Interviewer: The target is a leucine rich repeat (LRR) protein from Bacteroidota, possibly just one domain of it: MINSAEEFKRLRESESKSEYQRAFTEKASIEICYDILKKYPDLAFWVAQNKTIPIEILYILAEHKNAKVRCMVARKRKIDDFILDKLREDPDEAVRYVLICNTNLSNEKKKLIKTSDSVWLEKQLKEIVENTL

The starting binder is a nanobody, numbered sequentially along its chain: QVQLQESGGGSVQPGGSLTLSCAASGYTRNIVLTGWFRQAPGKENEGVAAIDTDSIVITYADSVKGRFTISRDNAKDTVYLRMNSLKPEDTAIYYCASDDGFTPINGEYDYWGQGTQVTVSS

Computed backbone of the complex, before any changes:
Amino acid sequence: MINSAEEFKRLRESESKSEYQRAFTEKASIEICYDILKKYPDLAFWVAQNKTIPIEILYILAEHKNAKVRCMVARKRKIDDFILDKLREDPDEAVRYVLICNTNLSNEKKKLIKTSDSVWLEKQLKEIVENTL
Amino acid sequence: QVQLQESGGGSVQPGGSLTLSCAASGYTRNIVLTGWFRQAPGKENEGVAAIDTDSIVITYADSVKGRFTISRDNAKDTVYLRMNSLKPEDTAIYYCASDDGFTPINGEYDYWGQGTQVTVSS
């Protein structure tokens, strides 16, 4: 378990594989996640990468100003309806593209992703939905 | 600094199969995507397939869908491209590349291997 924001930062920046893997796999409480995001805002991307991240933190990060952070949310195995609803019309085409490519999102749900502003994105969605038969 | 080492290239007849491997070493903790790219003589570099570190985000070029499969083994820090039903048009140098973000396969990835030759000839 990760017990402080400083511990998360140390683990994430470690040269030791066993230590930086702990940053990916070990649980941190919601309060510690908030503390990381406040003290080390540049680490938001890596907080989103953690496999055990609380869903409440993903809800916050889905509204993050940095599209790369929102892309990390879009790649999660557990995209619930709340996250999908926030990201399916994301202004950044890259976020919507990551959702389209997420293999854990059903084709029915992928059809809800906005593509009307991008011919390229519309093509990507069509190819994935039509080629999964 | 990330080092990528491709292997598994060679010559096969049309309809044959090959599996390429890409072993990553060095500063791999920032890698988000790993992809395969190819360049045939006189042609531009073409994205073939990409996979994220959790095998959740997967993309393929239209020209290889249904024939090629990308996968990964995180215990070995290795990404594979299994190529079936090979055609002469698949002849190219195949490059492994890694990206610290979510660059589409038609974009430019951060780190590149040195390439492995695949030749499909009758």

What does the site look like?

Designer: It is mostly helical. Binder CDR1 lies against target R12, Y20, F45 and W46. CDR2 pairs its D52 and D54 with target R75 and follows the target backbone at C101 and T103. In CDR3, F102 rests among target C71, M72, R75 and V98. These structures, like every gain, loss or tie, are computed rather than measured.

Interviewer: What do binder edits I56P and D100E do in the first round?

Designer: Predicted binding is far weaker, with no reliable placement on the target. Binder I56 makes a backbone hydrogen bond with target T103, whereas binder D100 only grazes target F45. Proline restricts the backbone and lacks an amide hydrogen, so it may disrupt that pairing, though neither edit is tested alone.

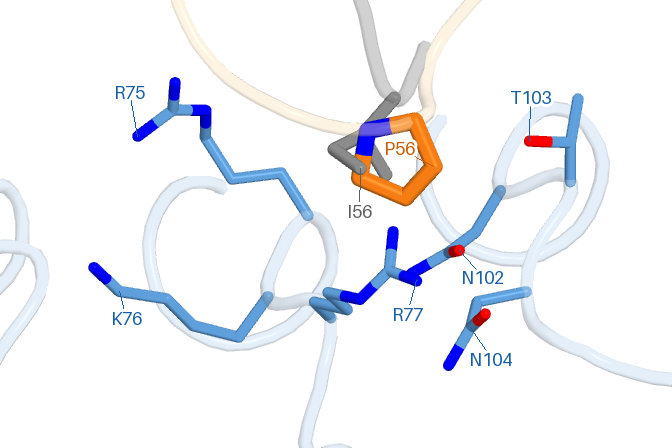
I56P near target R77, N102 and T103, with the old side chain gray, the new one orange and target residues blue. These views use one predicted model apiece and draw its polar contacts as dashes; some don't hold up in repeat predictions, and the text doesn't count them.

Interviewer: How about T53K with I58T?

Designer: That pair is far inferior by the score. Binder T53 hydrogen-bonds to target R75, and binder I58 leans on target T103. The variant's position is uncertain, but lysine could repel the arginine, and threonine offers less nonpolar surface than isoleucine.

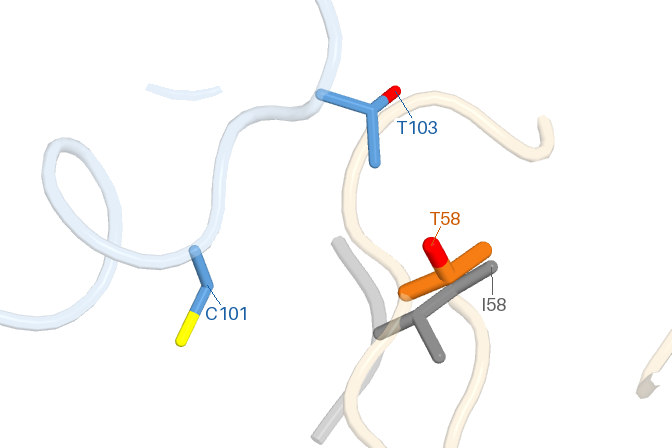
I58T beside target C101 and T103.

Interviewer: And R29H with P104K?

Designer: Predicted binding is weaker. Histidine still lies against target R12 and Y20, but loses the arginine's salt bridge to target E15 and its hydrogen bond to the S14 backbone. Lysine gives up the proline's packing on target Y97 and W120 and finds no steady partner. Either loss could matter.

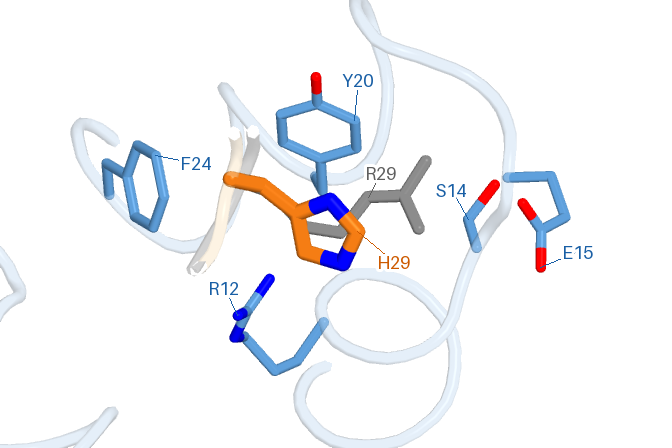
R29H among target R12, S14, E15 and Y20.

Interviewer: What comes of D52E and I58K?

Designer: The design is far inferior by the score, and its binding mode is unresolved. Glutamate keeps the charge that binder D52 offers target R75, but its extra length may spoil the geometry. Alternatively, lysine may fit poorly where binder I58 meets target C101 and T103.

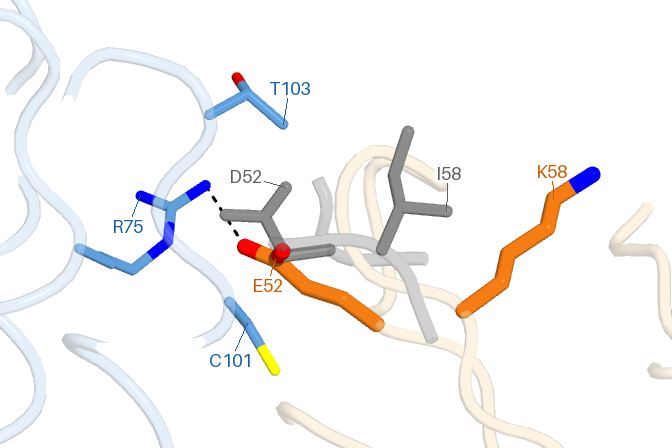
I58K and D52E with target R75, C101 and T103.

Interviewer: Where do R29G and I56R take the design?

Designer: To much weaker predicted binding, without a dependable pose. Glycine removes the side chain that reaches target E15 and Y20, and may loosen CDR1. Binder I56 sits against target R77, so arginine there would plausibly bring like charges together.

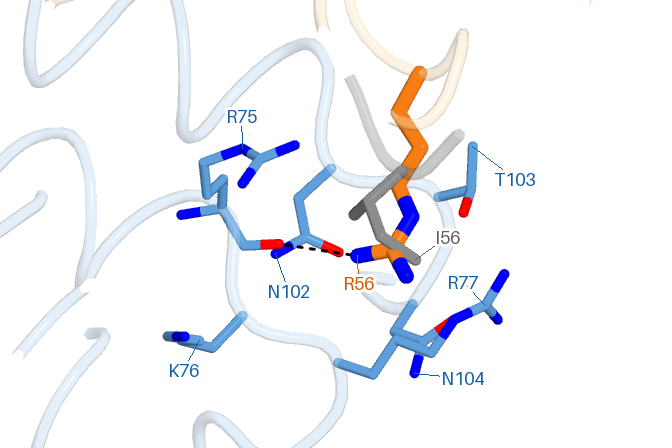
I56R near target R75, K76, R77 and T103.

Interviewer: What about Y27N with I105L?

Designer: This design is superior by the score and becomes the current lead, carrying both edits forward. Binder position 27 has no lasting target contact before or after. At binder position 105, leucine just brushes target Y97, where isoleucine has no steady partner. So small a contact change does not really explain the gain.

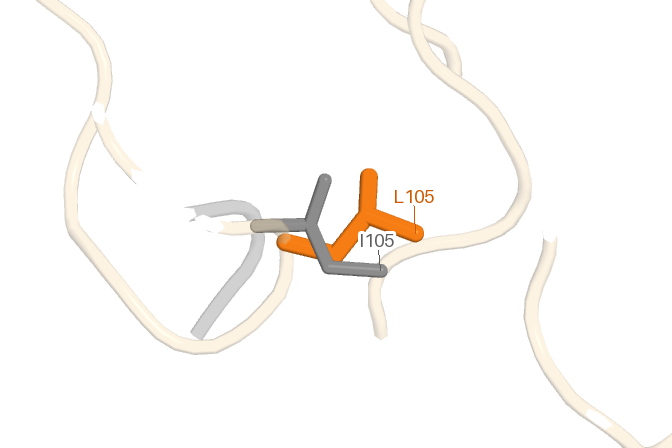
I105L, with no target residue close enough to be drawn.

Interviewer: How do T59I and T103Y compare with that lead?

Designer: Predicted binding is about the same, so neither is kept. Binder I59 adds target Y97 to the existing C101 contact, while binder position 103 stays unengaged. Elsewhere, binder V32 gains packing, but D54 loses some, and I58 loses its backbone bond to target C101. These changes may cancel.

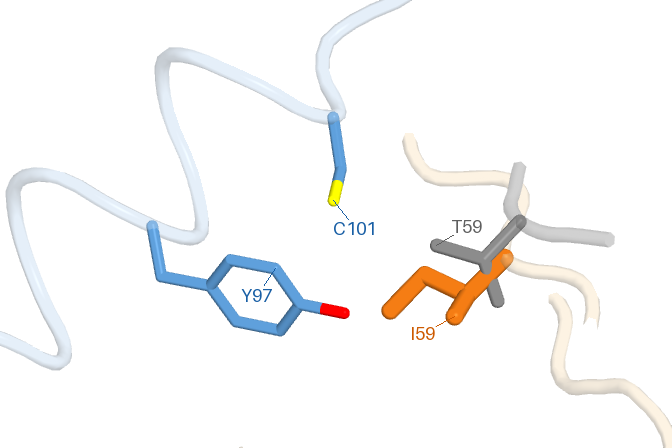
T59I beside target Y97 and C101.

Interviewer: What happens with R29E and I58M?

Designer: Predicted binding becomes far weaker, and no trustworthy pose emerges. In the current lead, binder R29 donates hydrogen bonds to the backbone of target E13 and S14. Glutamate cannot do that, and nearby acids may repel it. Flexible methionine might also unsettle the binder's pairing with target C101.

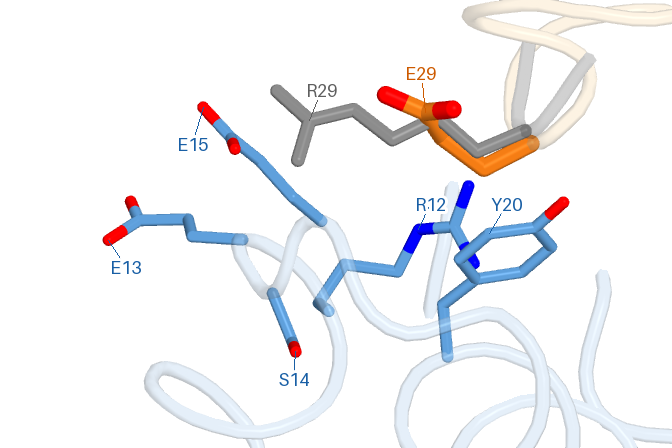
R29E among target R12, E13, S14, E15 and Y20.

Interviewer: And a round with V32A and D52N?

Designer: It is far inferior by the score. Alanine trims the side chain that meets target F45, and asparagine keeps roughly the aspartate's shape without the charge that attracts target R75. Both are plausible costs, though the variant cannot be placed with confidence.

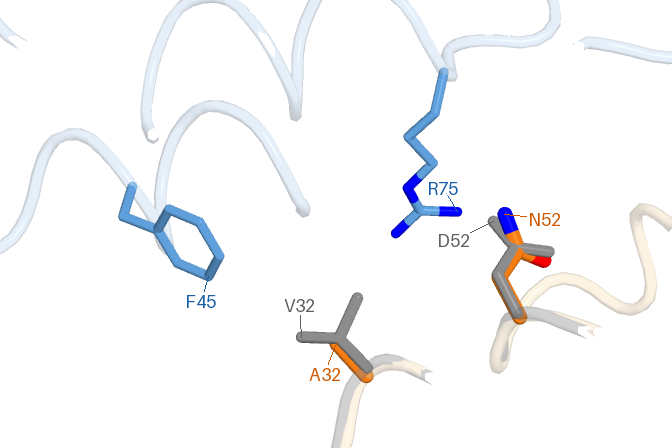
D52N and V32A laid onto the earlier design's pose, with target F45 and R75.

Interviewer: How does D52I fare with I58L?

Designer: Predicted binding is much weaker. Binder I52 still touches target R75, but cannot form the salt bridge. Binder L58 rests on target C101, without the former backbone bond or the contact with target T103. Binder T28 also loses its hydrogen bond to target Y20. Nonpolar contact seems a poor substitute for these polar links.

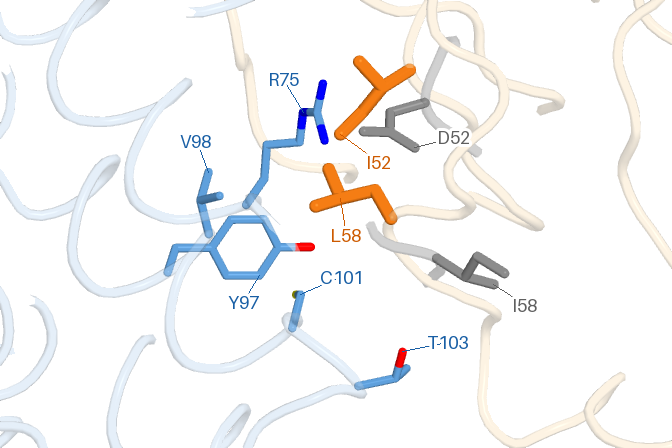
I58L and D52I with target R75, C101 and T103.

Interviewer: What does D52E give alongside I56F?

Designer: A design far inferior by the score, with no settled binding position. Glutamate again lengthens the acid facing target R75, while phenylalanine may be too bulky against target R77 and N102. Both pairs containing D52E fare badly, which casts suspicion on it without isolating it.

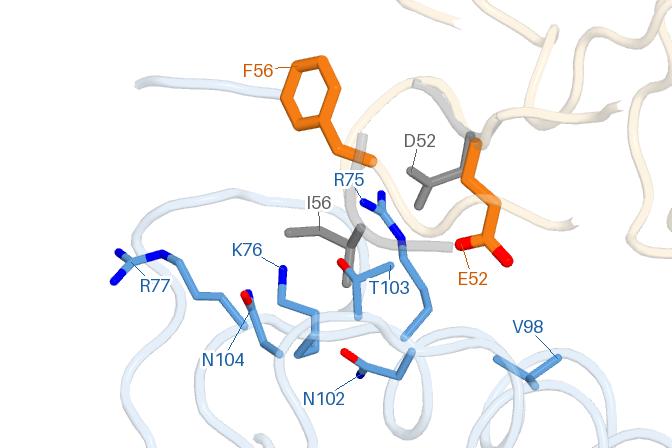
I56F and D52E laid onto the earlier design's pose, near target R75, R77, N102 and T103.

Interviewer: What about V32F and T53Q?

Designer: Predicted binding is far weaker. Phenylalanine keeps target F45 and adds M72 and R75, and glutamine hydrogen-bonds to target Q49. However, the pose shifts: binder R29 loses its bonds to the target E13 and S14 backbone, and binder N30 leaves target W46. The larger side chains may win local contacts by displacing CDR1.

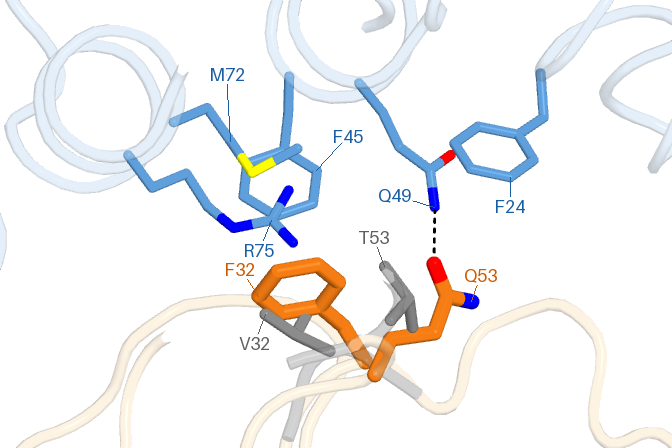
V32F and T53Q with target F45, Q49, M72 and R75.

Interviewer: And D52W with I56S?

Designer: By the score, it is far inferior, and its pose is uncertain. Tryptophan puts a large neutral ring in place of the acid paired with target R75. Serine probably gives up much of the isoleucine's packing against target R77 and N102.

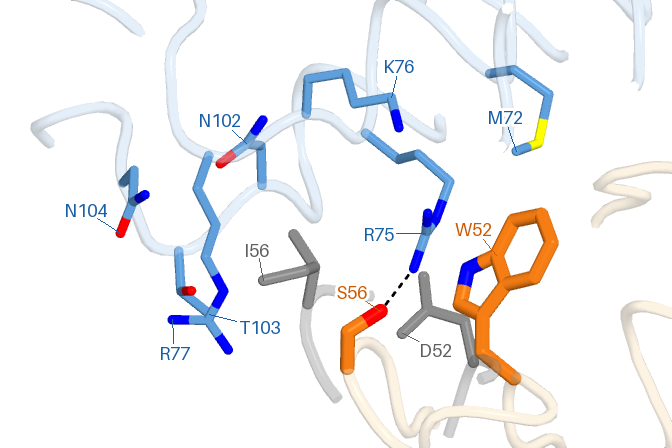
I56S and D52W near target M72, R75, R77 and N102.

Interviewer: How does the round with T53I and T59I go?

Designer: Predicted binding is stronger, and both edits enter the current lead. Binder T53 only skims target F24, Q49 and R75, whereas isoleucine settles against F24. Binder I59 again reaches target Y97 as well as C101. Nonpolar contact with these rings may outweigh the losses, which include binder D54's salt bridge to target K51. Since T59I also appears in a neutral pair, its own share is unclear.

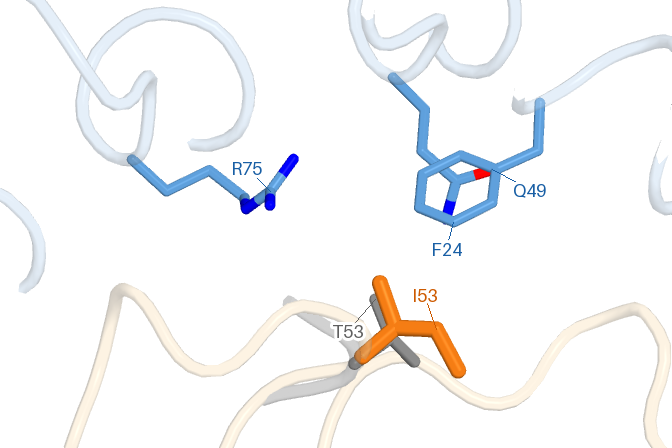
T53I beside target F24, Q49 and R75.

Interviewer: What follows from T28M and N30I?

Designer: The variant is inferior by the score. Binder T28 hydrogen-bonds to target Y20, while binder N30 bonds to target R12 and lies against W46. The nonpolar replacements lose those bonds and make only glancing contact, which may account for the decline.

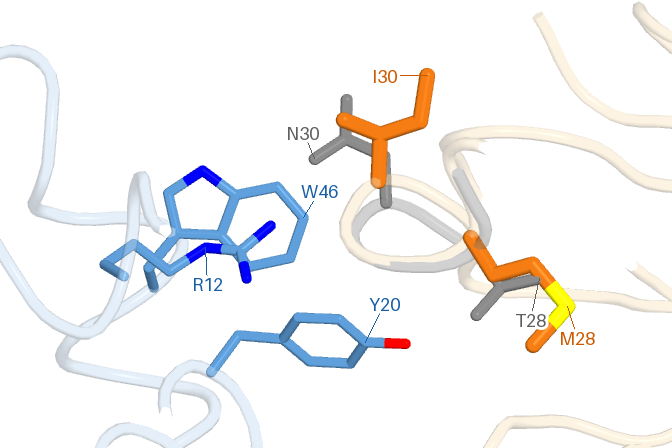
N30I and T28M with target R12, Y20 and W46.

Interviewer: And T28L with D99Q?

Designer: Predicted binding is far stronger, making this the current lead. Leucine loses the hydrogen bond to target Y20 and hardly touches it, and binder position 99 has no stable target contact either way. Elsewhere, binder V32 trades target F45 for W46 and R75, binder P104 gains target V98, and binder I53 loses its packing on target F24. The loops may be resettling, but the contacts do not explain so large a gain.

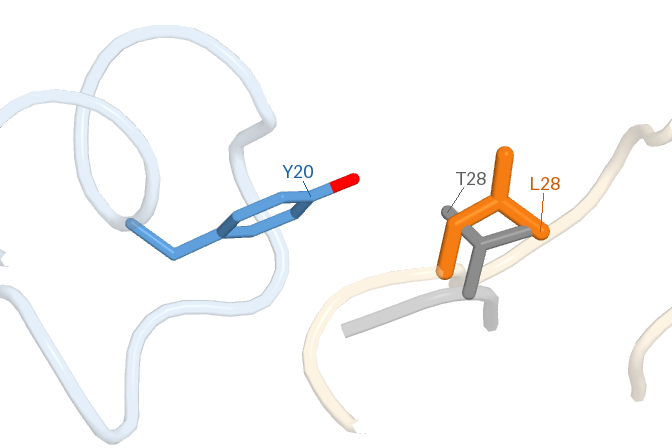
T28L beside target Y20.

Interviewer: What do L28S and N30R do?

Designer: They leave the design far inferior by the score. Serine, like leucine, only grazes target Y20. Binder R30 keeps target W46 but loses the hydrogen bond to target R12, which it may repel. Farther away, binder L105 comes off target E93, A94 and W120.

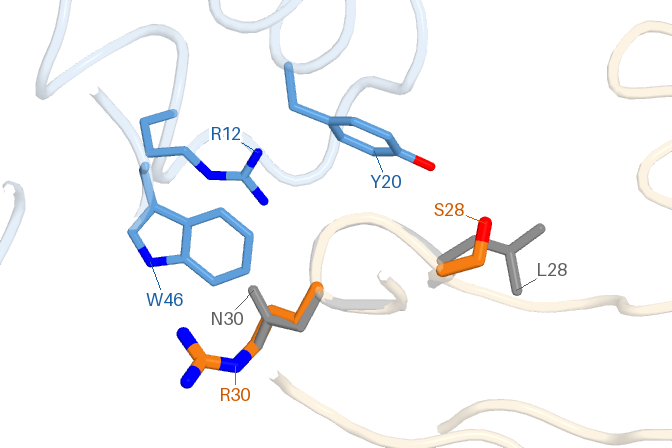
N30R and L28S with target R12, Y20 and W46.

Interviewer: How about L28F with L105D?

Designer: The result is about level by the score, so the current lead stays. Binder F28 meets target K17, and its backbone hydrogen-bonds to target Y20. Binder D105 contacts target A94 and Y97, where leucine covers E93, A94 and W120. Both positions may be tolerant, or the effects may offset each other.

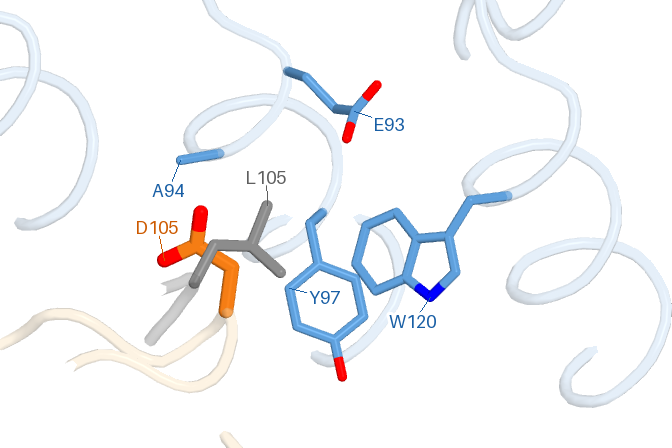
L105D among target E93, A94, Y97 and W120.

Interviewer: Which design is best overall?

Designer: The one carrying Y27N, T28L, T53I, T59I, D99Q and I105L. Its predicted binding is far stronger than the starting design's, and its interface is confidently modelled: QVQLQESGGGSVQPGGSLTLSCAASGNLRNIVLTGWFRQAPGKENEGVAAIDIDSIVIIYADSVKGRFTISRDNAKDTVYLRMNSLKPEDTAIYYCASQDGFTPLNGEYDYWGQGTQVTVSS

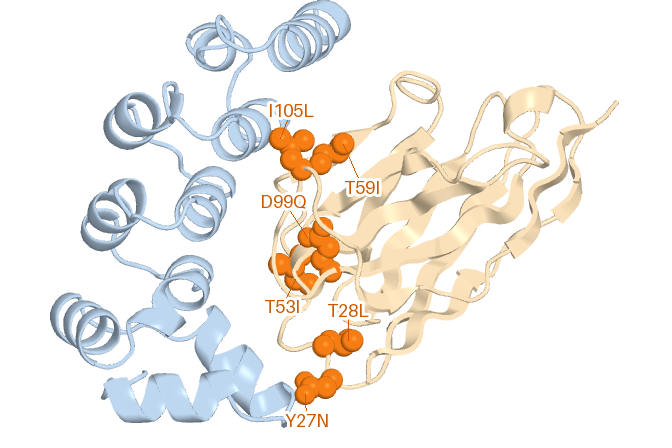
The final complex, with the target pale blue, the binder pale orange and side chains that differ from the start as orange spheres.

Interviewer: So what does this target want from a binder?

Designer: The predictions favor keeping the CDR2 core: aspartates at binder 52 and 54 for target R75, and isoleucines at binder 56 and 58, where the backbone pairs with target T103 and C101. In CDR1 they favor arginine at 29 against target R12 and Y20, a small hydrogen-bonding residue at 30 for target R12, and valine's modest bulk at 32. Binder F102 covers the patch around target M72 and V98, while framework K65 and D77 pair with target E127 and K17, though these three and D54 are never edited.

The predicted gains come around that core, with aliphatic side chains at binder 28, 53, 59 and 105 and neutral amides at 27 and 99. Because edits come in pairs, each preference is an inference. The predictions argue against changing the charge or length of binder D52, replacing R29, I56 or I58, crowding positions 32 and 53 together, and adding positive charge beside target R12, R75 or R77.